The target is a glutathione transferase from Panagrolaimus superbus.

Target sequence: MFALQCQDALEAVHPWIVSAIRKESEEKIAEAWNNIAVPKFRDTFGKYFEAQLKKNGSGYLIGDKISWVDFIAASFCDVMVYRGNSSALDEFPLLKTFWKNIYANPKLAAAIEKEHSYSF

Starting minibinder sequence: SRRRRRREYRRVRREVESLFASLYRRLMEDVFDDEDDREEFEADFEREFDEFFDRFERIFEEIDDPEDVALEAFLAFQEFLYRILFGRPR

In silico complex, binder last:
């Protein structure tokens, strides 16, 4: 269930990650992102978690209290927005609100800053 | 309860182990052309994997507040992923 969606997310970004680690051209990295990672994110992770947030109705993925899966899902959303396209979540309004709410937690501030400091 | 906490830990651990094993296979298959680089990555991955699960277990055992467990588990998970994917700052 959740693990399968994380597997799908990693598979979606895999060509982009490989291209970045191997330090391929900016054009190849952008192609892997725009043509593979973004469409797969939209069609799998984005649709799945938007539907799950709607079904659960609490603002969290599971139950009525925050759990570690909420932090992980929000971090994938943040990668899509910060490293990809600021509009990446526009078609997923519940997921966009979810990401903003989870990432507003002040206990995450240092981790977010570090996460954004990586060059790739 | 402690029993619920340990049951949750075991379930989450199995899921994370499966995810990290998949990540390992994908990177080994596609990233490294040189056998020496593969051997170095394998050693680094094993060390980071062991350190992560030592930390992960302590988080579930020692932290009482479920929200703090969730937060700390996430921080450990993200740190592992970023170290494996992008290495230590060079």
């Amino acid at each position: 269930m959740f693990a399968l969606q994380c597997q799908d997310a990693l598979e979606a970004v895999h060509p982009w990650i490989v291209s970045a680690i191997r330090k391929e051209s900016e054009e190849k990295i952008a192609e892997a992102w725009n043509n593979i990672a973004v469409p797969k994110f939209r069609d799998t992770f984005g649709k799945y978690f938007e539907a799950q947030l709607k079904k659960n109705g609490s603002g969290y993925l599971i139950g009525d209290k925050i759990s570690w899966v909420d932090f992980i899902a929000a971090s994938f959303c943040d990668v899509m927005v910060y490293r990809g396209n600021s509009s990446a979540l526009d078609e997923f309004p519940l997921l966009k609100t979810f990401w903003k709410n989870i990432y507003a937690n002040p206990k995450l501030a240092a981790a977010i800053e570090k996460e954004h400091s990586y060059s790739f | 309860s402690r029993r619920r906490r340990r049951r949750e830990y075991r379930r989450v651990r199995r899921e994370v182990e499966s995810l990290f094993a998949s990540l390992y296979r994908r990177l080994m298959e596609d990233v490294f052309d040189d056998e020496d680089d593969r051997e170095e990555f394998e050693a680094d991955f094993e060390r980071e994997f062991d350190e992560f699960f030592d930390r992960f277990e302590r988080i579930f055992e020692e932290i009482d507040d479920p929200e703090d467990v969730a937060l700390e588990a996430f921080l450990a998970f993200q740190e592992f992923l970023y170290r494996i994917l992008f290495g230590r700052p060079r």

All structures and binding effects here are computed, with none measured.

## Phe77Pro + Glu79Ala

We begin in the binder's third helix with Phe77Pro + Glu79Ala, which is predicted to be very harmful. Phe77 normally rests against the target's Trp68 and Ile72, while Glu79 forms a salt bridge with its Lys114. The variant cannot be placed on the target with confidence. Proline may disrupt the helix, but we cannot separate the two changes.

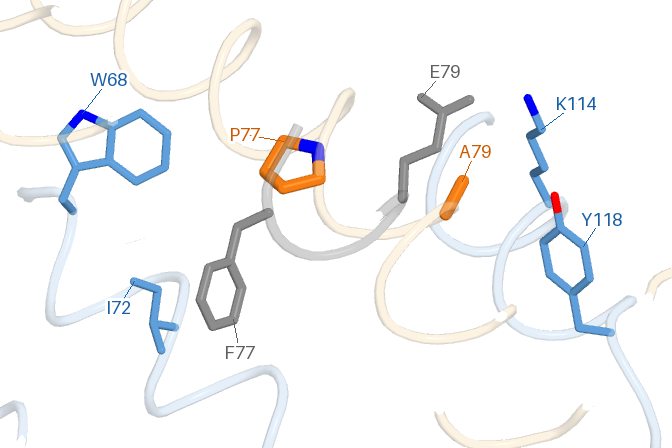
Phe77Pro + Glu79Ala near target Trp68, Ile72 and Lys114, with old side chains gray, new ones orange and target residues blue. The close-ups each come from a single predicted structure, whose polar contacts are dashed; the description keeps to bonds found in a majority of the models.

## Asp30Phe + Phe77Leu

Asp30Phe + Phe77Leu is predicted to be harmful. In the first helix, position 30 gives up a hydrogen bond to the target's His14 and contact with Val18, though it still touches His14 and its backbone now bonds to Arg22. The smaller Leu77 keeps target Ile72 but loses Trp68. Either change could be responsible.

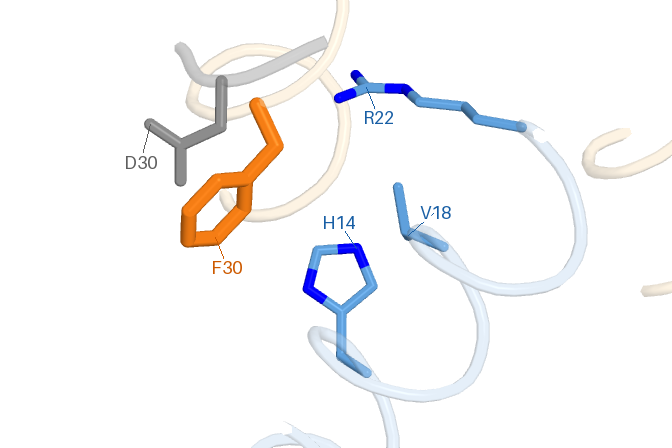
Asp30Phe with target His14, Val18 and Arg22.

## Leu75Pro + Phe86Thr

For Leu75Pro + Phe86Thr, the prediction is very harmful. Pro75 lies against target Ala111, which leucine only grazed, and Thr86 exchanges target Tyr118 for Ile21 while keeping Phe120. The binder shifts, and its Phe74 loses target Ile72. A proline inside the third helix is a plausible, unproven cause.

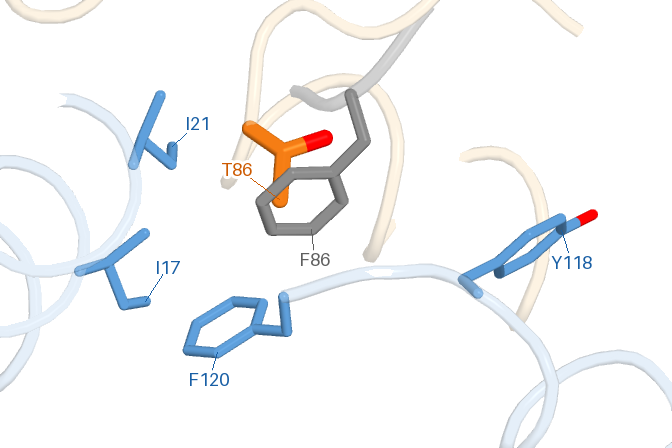
Phe86Thr with target Ile21, Tyr118 and Phe120.

## Ser18Gly + Leu81Lys

Ser18Gly + Leu81Lys is predicted to be helpful. Ser18 only brushes the target's Gln7, and neither Gly18 nor either residue at 81 makes a lasting contact. Elsewhere, binder Glu15 gains a hydrogen bond to target Trp68 and binder Leu75 settles against Leu108, while other contacts fade. That gives no clear explanation, but both changes carry forward in the best design so far.

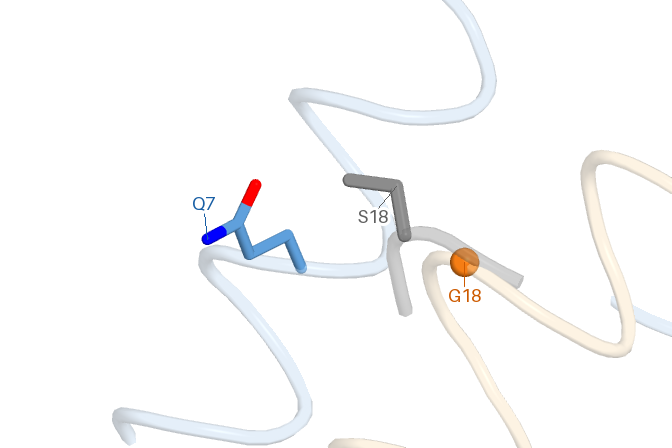
Ser18Gly beside target Gln7.

## Glu67Trp

Next comes Glu67Trp, in the third helix, and it is predicted to be harmful. Glutamate touches the target's Lys65 and Ile66; tryptophan keeps Ile66 and reaches Phe71, Asn105 and Lys107. However, binder Ala73 loses target Trp68, and binder Leu75 loses Leu108. The bulky ring may gain its contacts at its neighbours' expense.

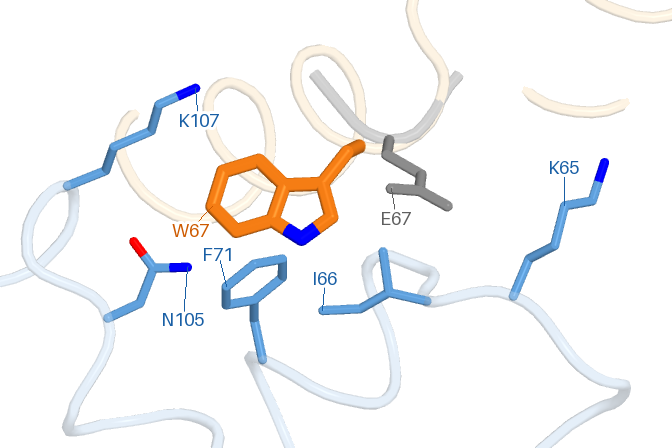
Glu67Trp with target Lys65, Ile66, Phe71, Asn105 and Lys107.

## Phe74Trp

Phe74Trp is predicted to be very harmful. In the third helix, Phe74 sits among the target's Trp68, Phe71, Ile72, Ser75 and Leu108, a largely hydrophobic pocket. Tryptophan adds Tyr103 and a hydrogen bond to the Phe71 backbone, but both it and binder Glu15 lose their hold on Trp68. The larger ring probably fits less well.

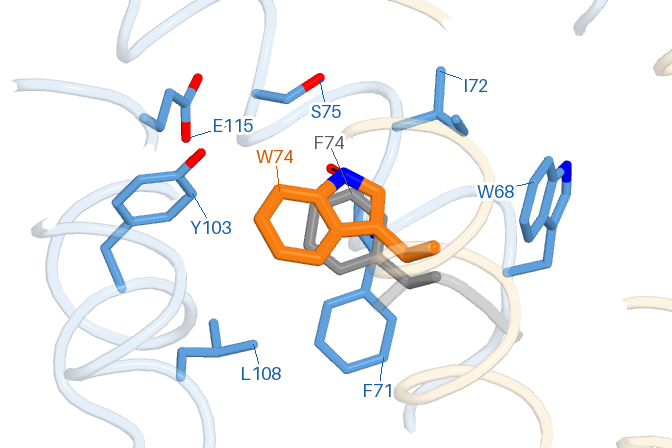
Phe74Trp among target Trp68, Phe71, Ile72, Ser75, Tyr103 and Leu108.

## Arg26Ile

Back in the first helix, Arg26Ile is predicted to be helpful. Arginine hardly meets the target's His14, whereas isoleucine nestles against both His14 and Leu10. Binder Ser22 also gains hydrogen bonds to target Gln7 and Glu11, and the Gly18 backbone bonds to Gln7. A compact hydrophobic side chain seems to seat this helix better. Ile26 joins the best design so far.

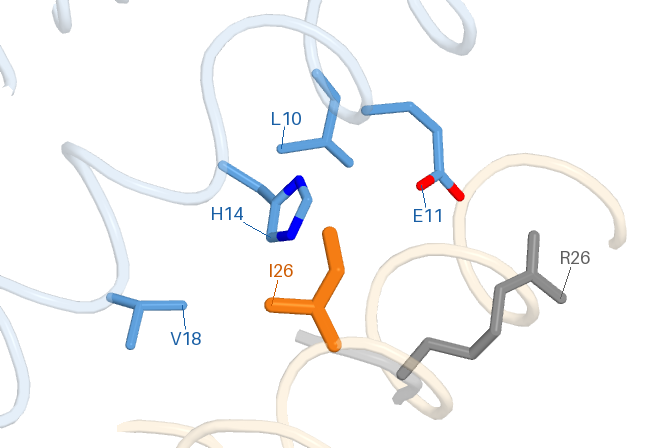
Arg26Ile with target Leu10, Glu11 and His14.

## Asp30Lys

Reversing a charge with Asp30Lys is predicted to be harmless. Lysine keeps the contact with target Val18 and drops the hydrogen bond to His14, so that bond appears dispensable. With nothing gained, we keep aspartate.

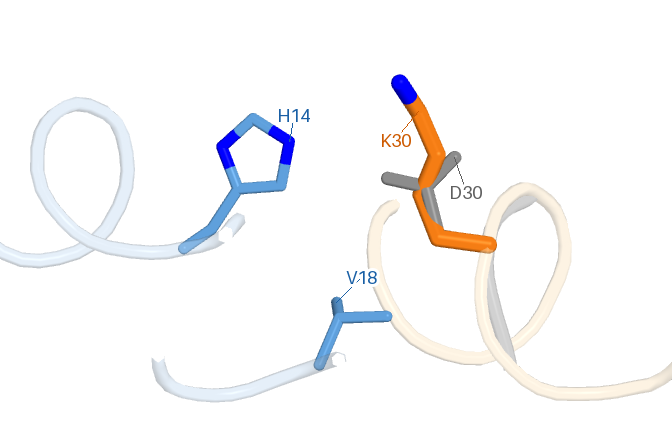
Asp30Lys with target His14 and Val18.

## Pro89Glu

Pro89Glu, in the binder's tail, is predicted to be neutral. Neither residue engages the target consistently. Binder Tyr82 loses its contact with target Lys114 and its hydrogen bond to the Ala111 backbone, apparently at little cost. Proline stays.

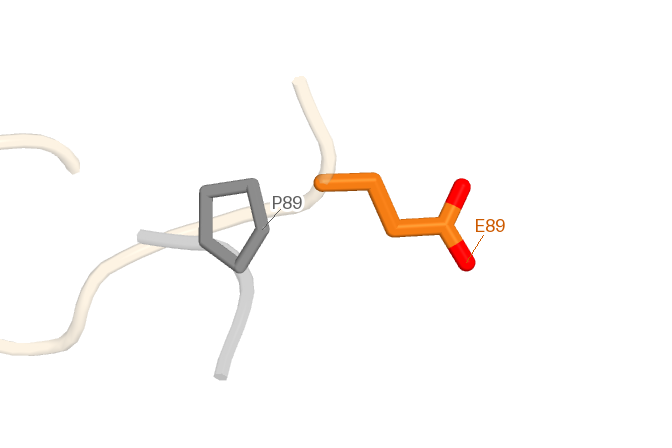
Pro89Glu, with the old binder overlaid on the new pose and no target residue near enough to draw.

## Phe74Leu

A smaller side chain in the pocket, Phe74Leu, is predicted to be very harmful. Leucine retains the target's Phe71 and Leu108 but no longer reaches Ile72 or Ser75. New hydrogen bonds from binder Gln78 and Lys81 do not compensate. Taken with the tryptophan variant, this suggests that the pocket closely matches phenylalanine's size and shape.

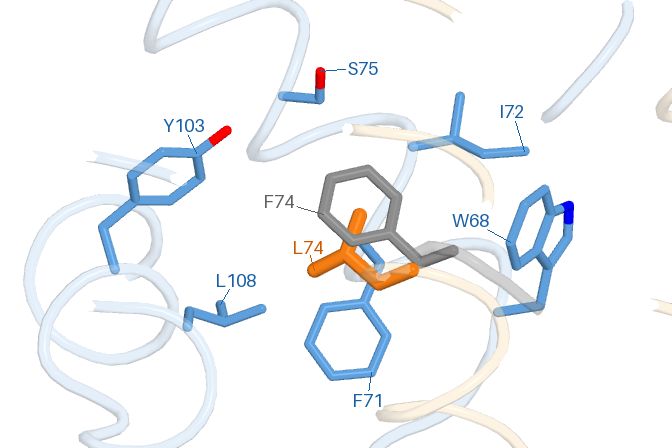
Phe74Leu among target Phe71, Ile72, Ser75 and Leu108.

## Tyr82Arg

Further along the third helix, Tyr82Arg is predicted to be harmless. Tyrosine hydrogen bonds to the target's Glu115 and Ala111 backbone, and lies against Lys114 and Tyr118. Arginine keeps those last two and hydrogen bonds to Tyr118 instead, though its positive charge sits close to Lys114. The site seems to accept either arrangement, and we retain tyrosine.

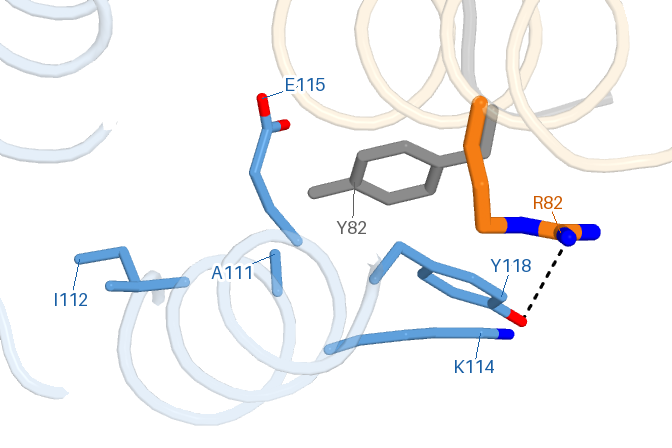
Tyr82Arg with target Ala111, Lys114, Glu115 and Tyr118.

## Glu29Asp + Phe32Arg

The prediction for Glu29Asp + Phe32Arg is neutral. Position 29, late in the first helix, has no stable target contact either way. In the following loop, Phe32 just grazes target Arg22, and arginine makes no lasting contact. Both positions look peripheral, and neither change is kept.

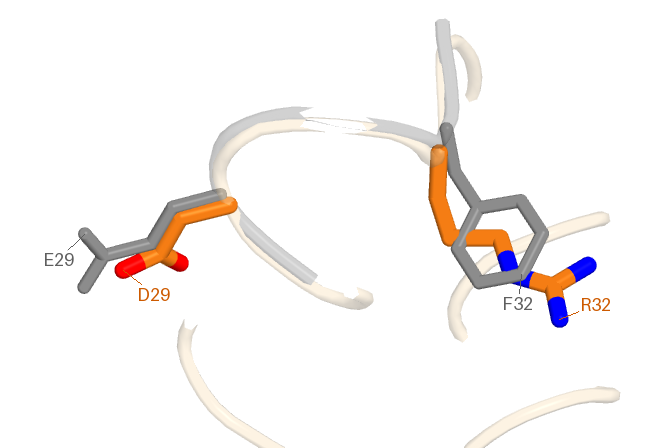
Glu29Asp + Phe32Arg, with no target residue within drawing range.

## Asp30Lys + Phe32Arg

Together, Asp30Lys + Phe32Arg are predicted to be harmless. Lys30 leaves the target's His14 and Val18 for Ile21, and Arg32 approaches the like-charged Arg22. Binder Val31 loses packing while Leu19, Leu23 and Ile26 gain some, which may balance out. The best design so far stands.

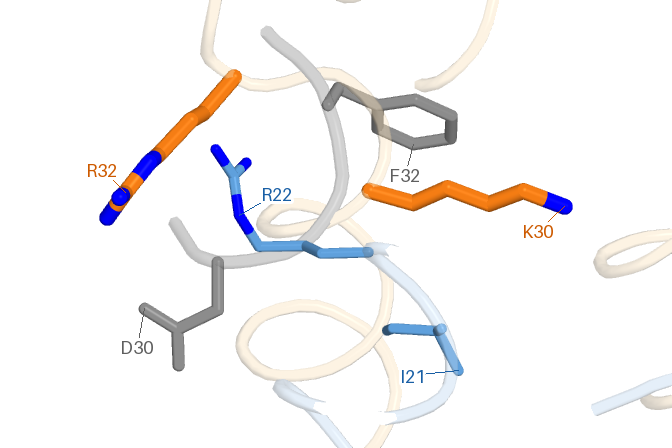
Asp30Lys + Phe32Arg near target Ile21 and Arg22, with the old binder overlaid on the new pose.

## Phe32Arg

On its own, Phe32Arg is predicted to be neutral. Only a glancing contact with target Arg22 disappears, suggesting that the ring adds little to the interface. The change is not adopted.

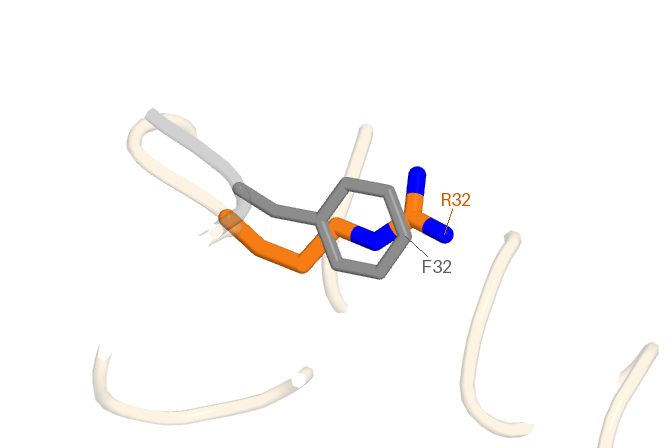
Phe32Arg, with no target residue close enough to show.

## Leu23Ile + Phe32Arg

Leu23Ile + Phe32Arg is predicted to be harmless. In the first helix, leucine and its isomer both only skim the target's Leu10, and Arg32 again has no steady partner. We keep neither change.

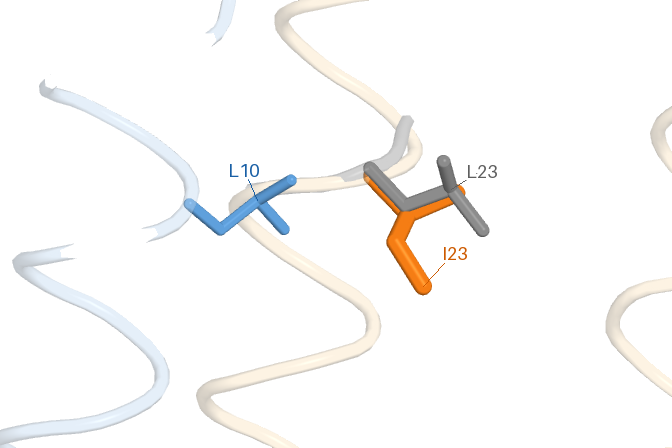
Leu23Ile beside target Leu10.

## Phe86Gln

At the end of the third helix, Phe86Gln is predicted to be neutral. Glutamine keeps the target's Tyr118 but loses Phe120, and binder Tyr82 loses its bond to the Ala111 backbone. An aromatic ring seems optional here, which adds to the suspicion on proline in Leu75Pro + Phe86Thr. Phe86 remains.

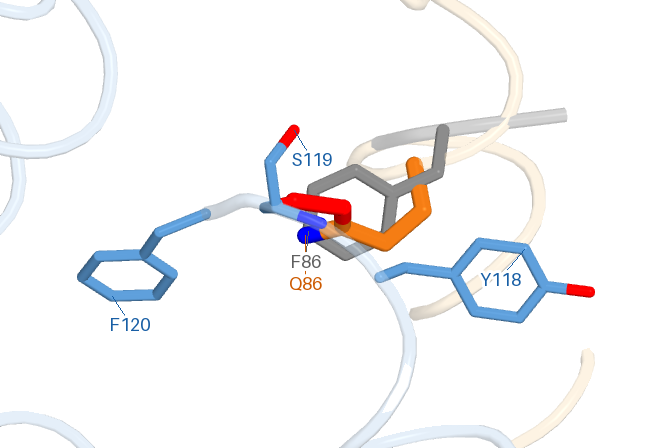
Phe86Gln with target Tyr118, Ser119 and Phe120.

## The resulting design

The best design overall carries Ser18Gly + Arg26Ile + Leu81Lys. It is predicted to bind far better than the starting design, with a confidently modelled interface.

Final sequence: SRRRRRREYRRVRREVEGLFASLYRILMEDVFDDEDDREEFEADFEREFDEFFDRFERIFEEIDDPEDVALEAFLAFQEFKYRILFGRPR

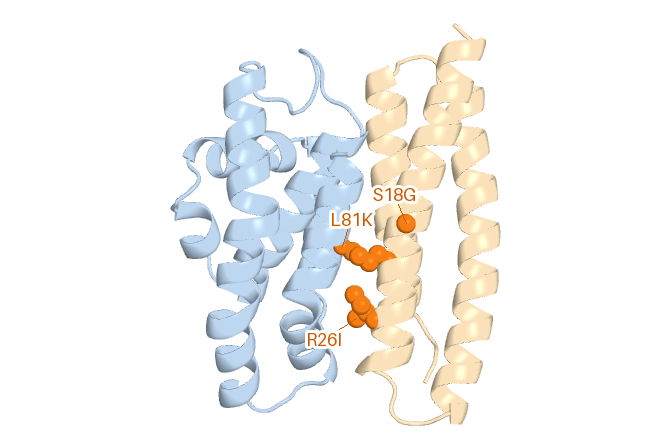
The final complex, with the target pale blue, the binder pale orange and side chains that differ from the start as orange spheres.

So what does this target want? Above all, the predictions favor phenylalanine at binder position 74, filling the pocket of target Phe71, Ile72, Ser75 and Leu108. Binder Phe77 covers target Trp68 and Ile72 and looks worth keeping, though it is only ever changed alongside another residue. Binder Val12, Val16, Ala70, Leu71 and Ala73 extend this hydrophobic face but are untested.

On the first helix, the predictions favor a compact hydrophobic residue at 26, against target Leu10 and His14. Gly18 and Lys81 are supported only as a pair; in the final model, Gly18 bonds through its backbone to target Gln7, and Lys81 forms a salt bridge with Glu115. Binder positions 30, 32, 82, 86 and 89 tolerate polar or charged replacements, without predicted gain.

The predictions argue against a larger or smaller residue at 74, tryptophan at 67 and, less certainly, proline within the third helix. Additional contacts alone do not make a better predicted binder: a side chain has to suit its site and leave its neighbours well seated.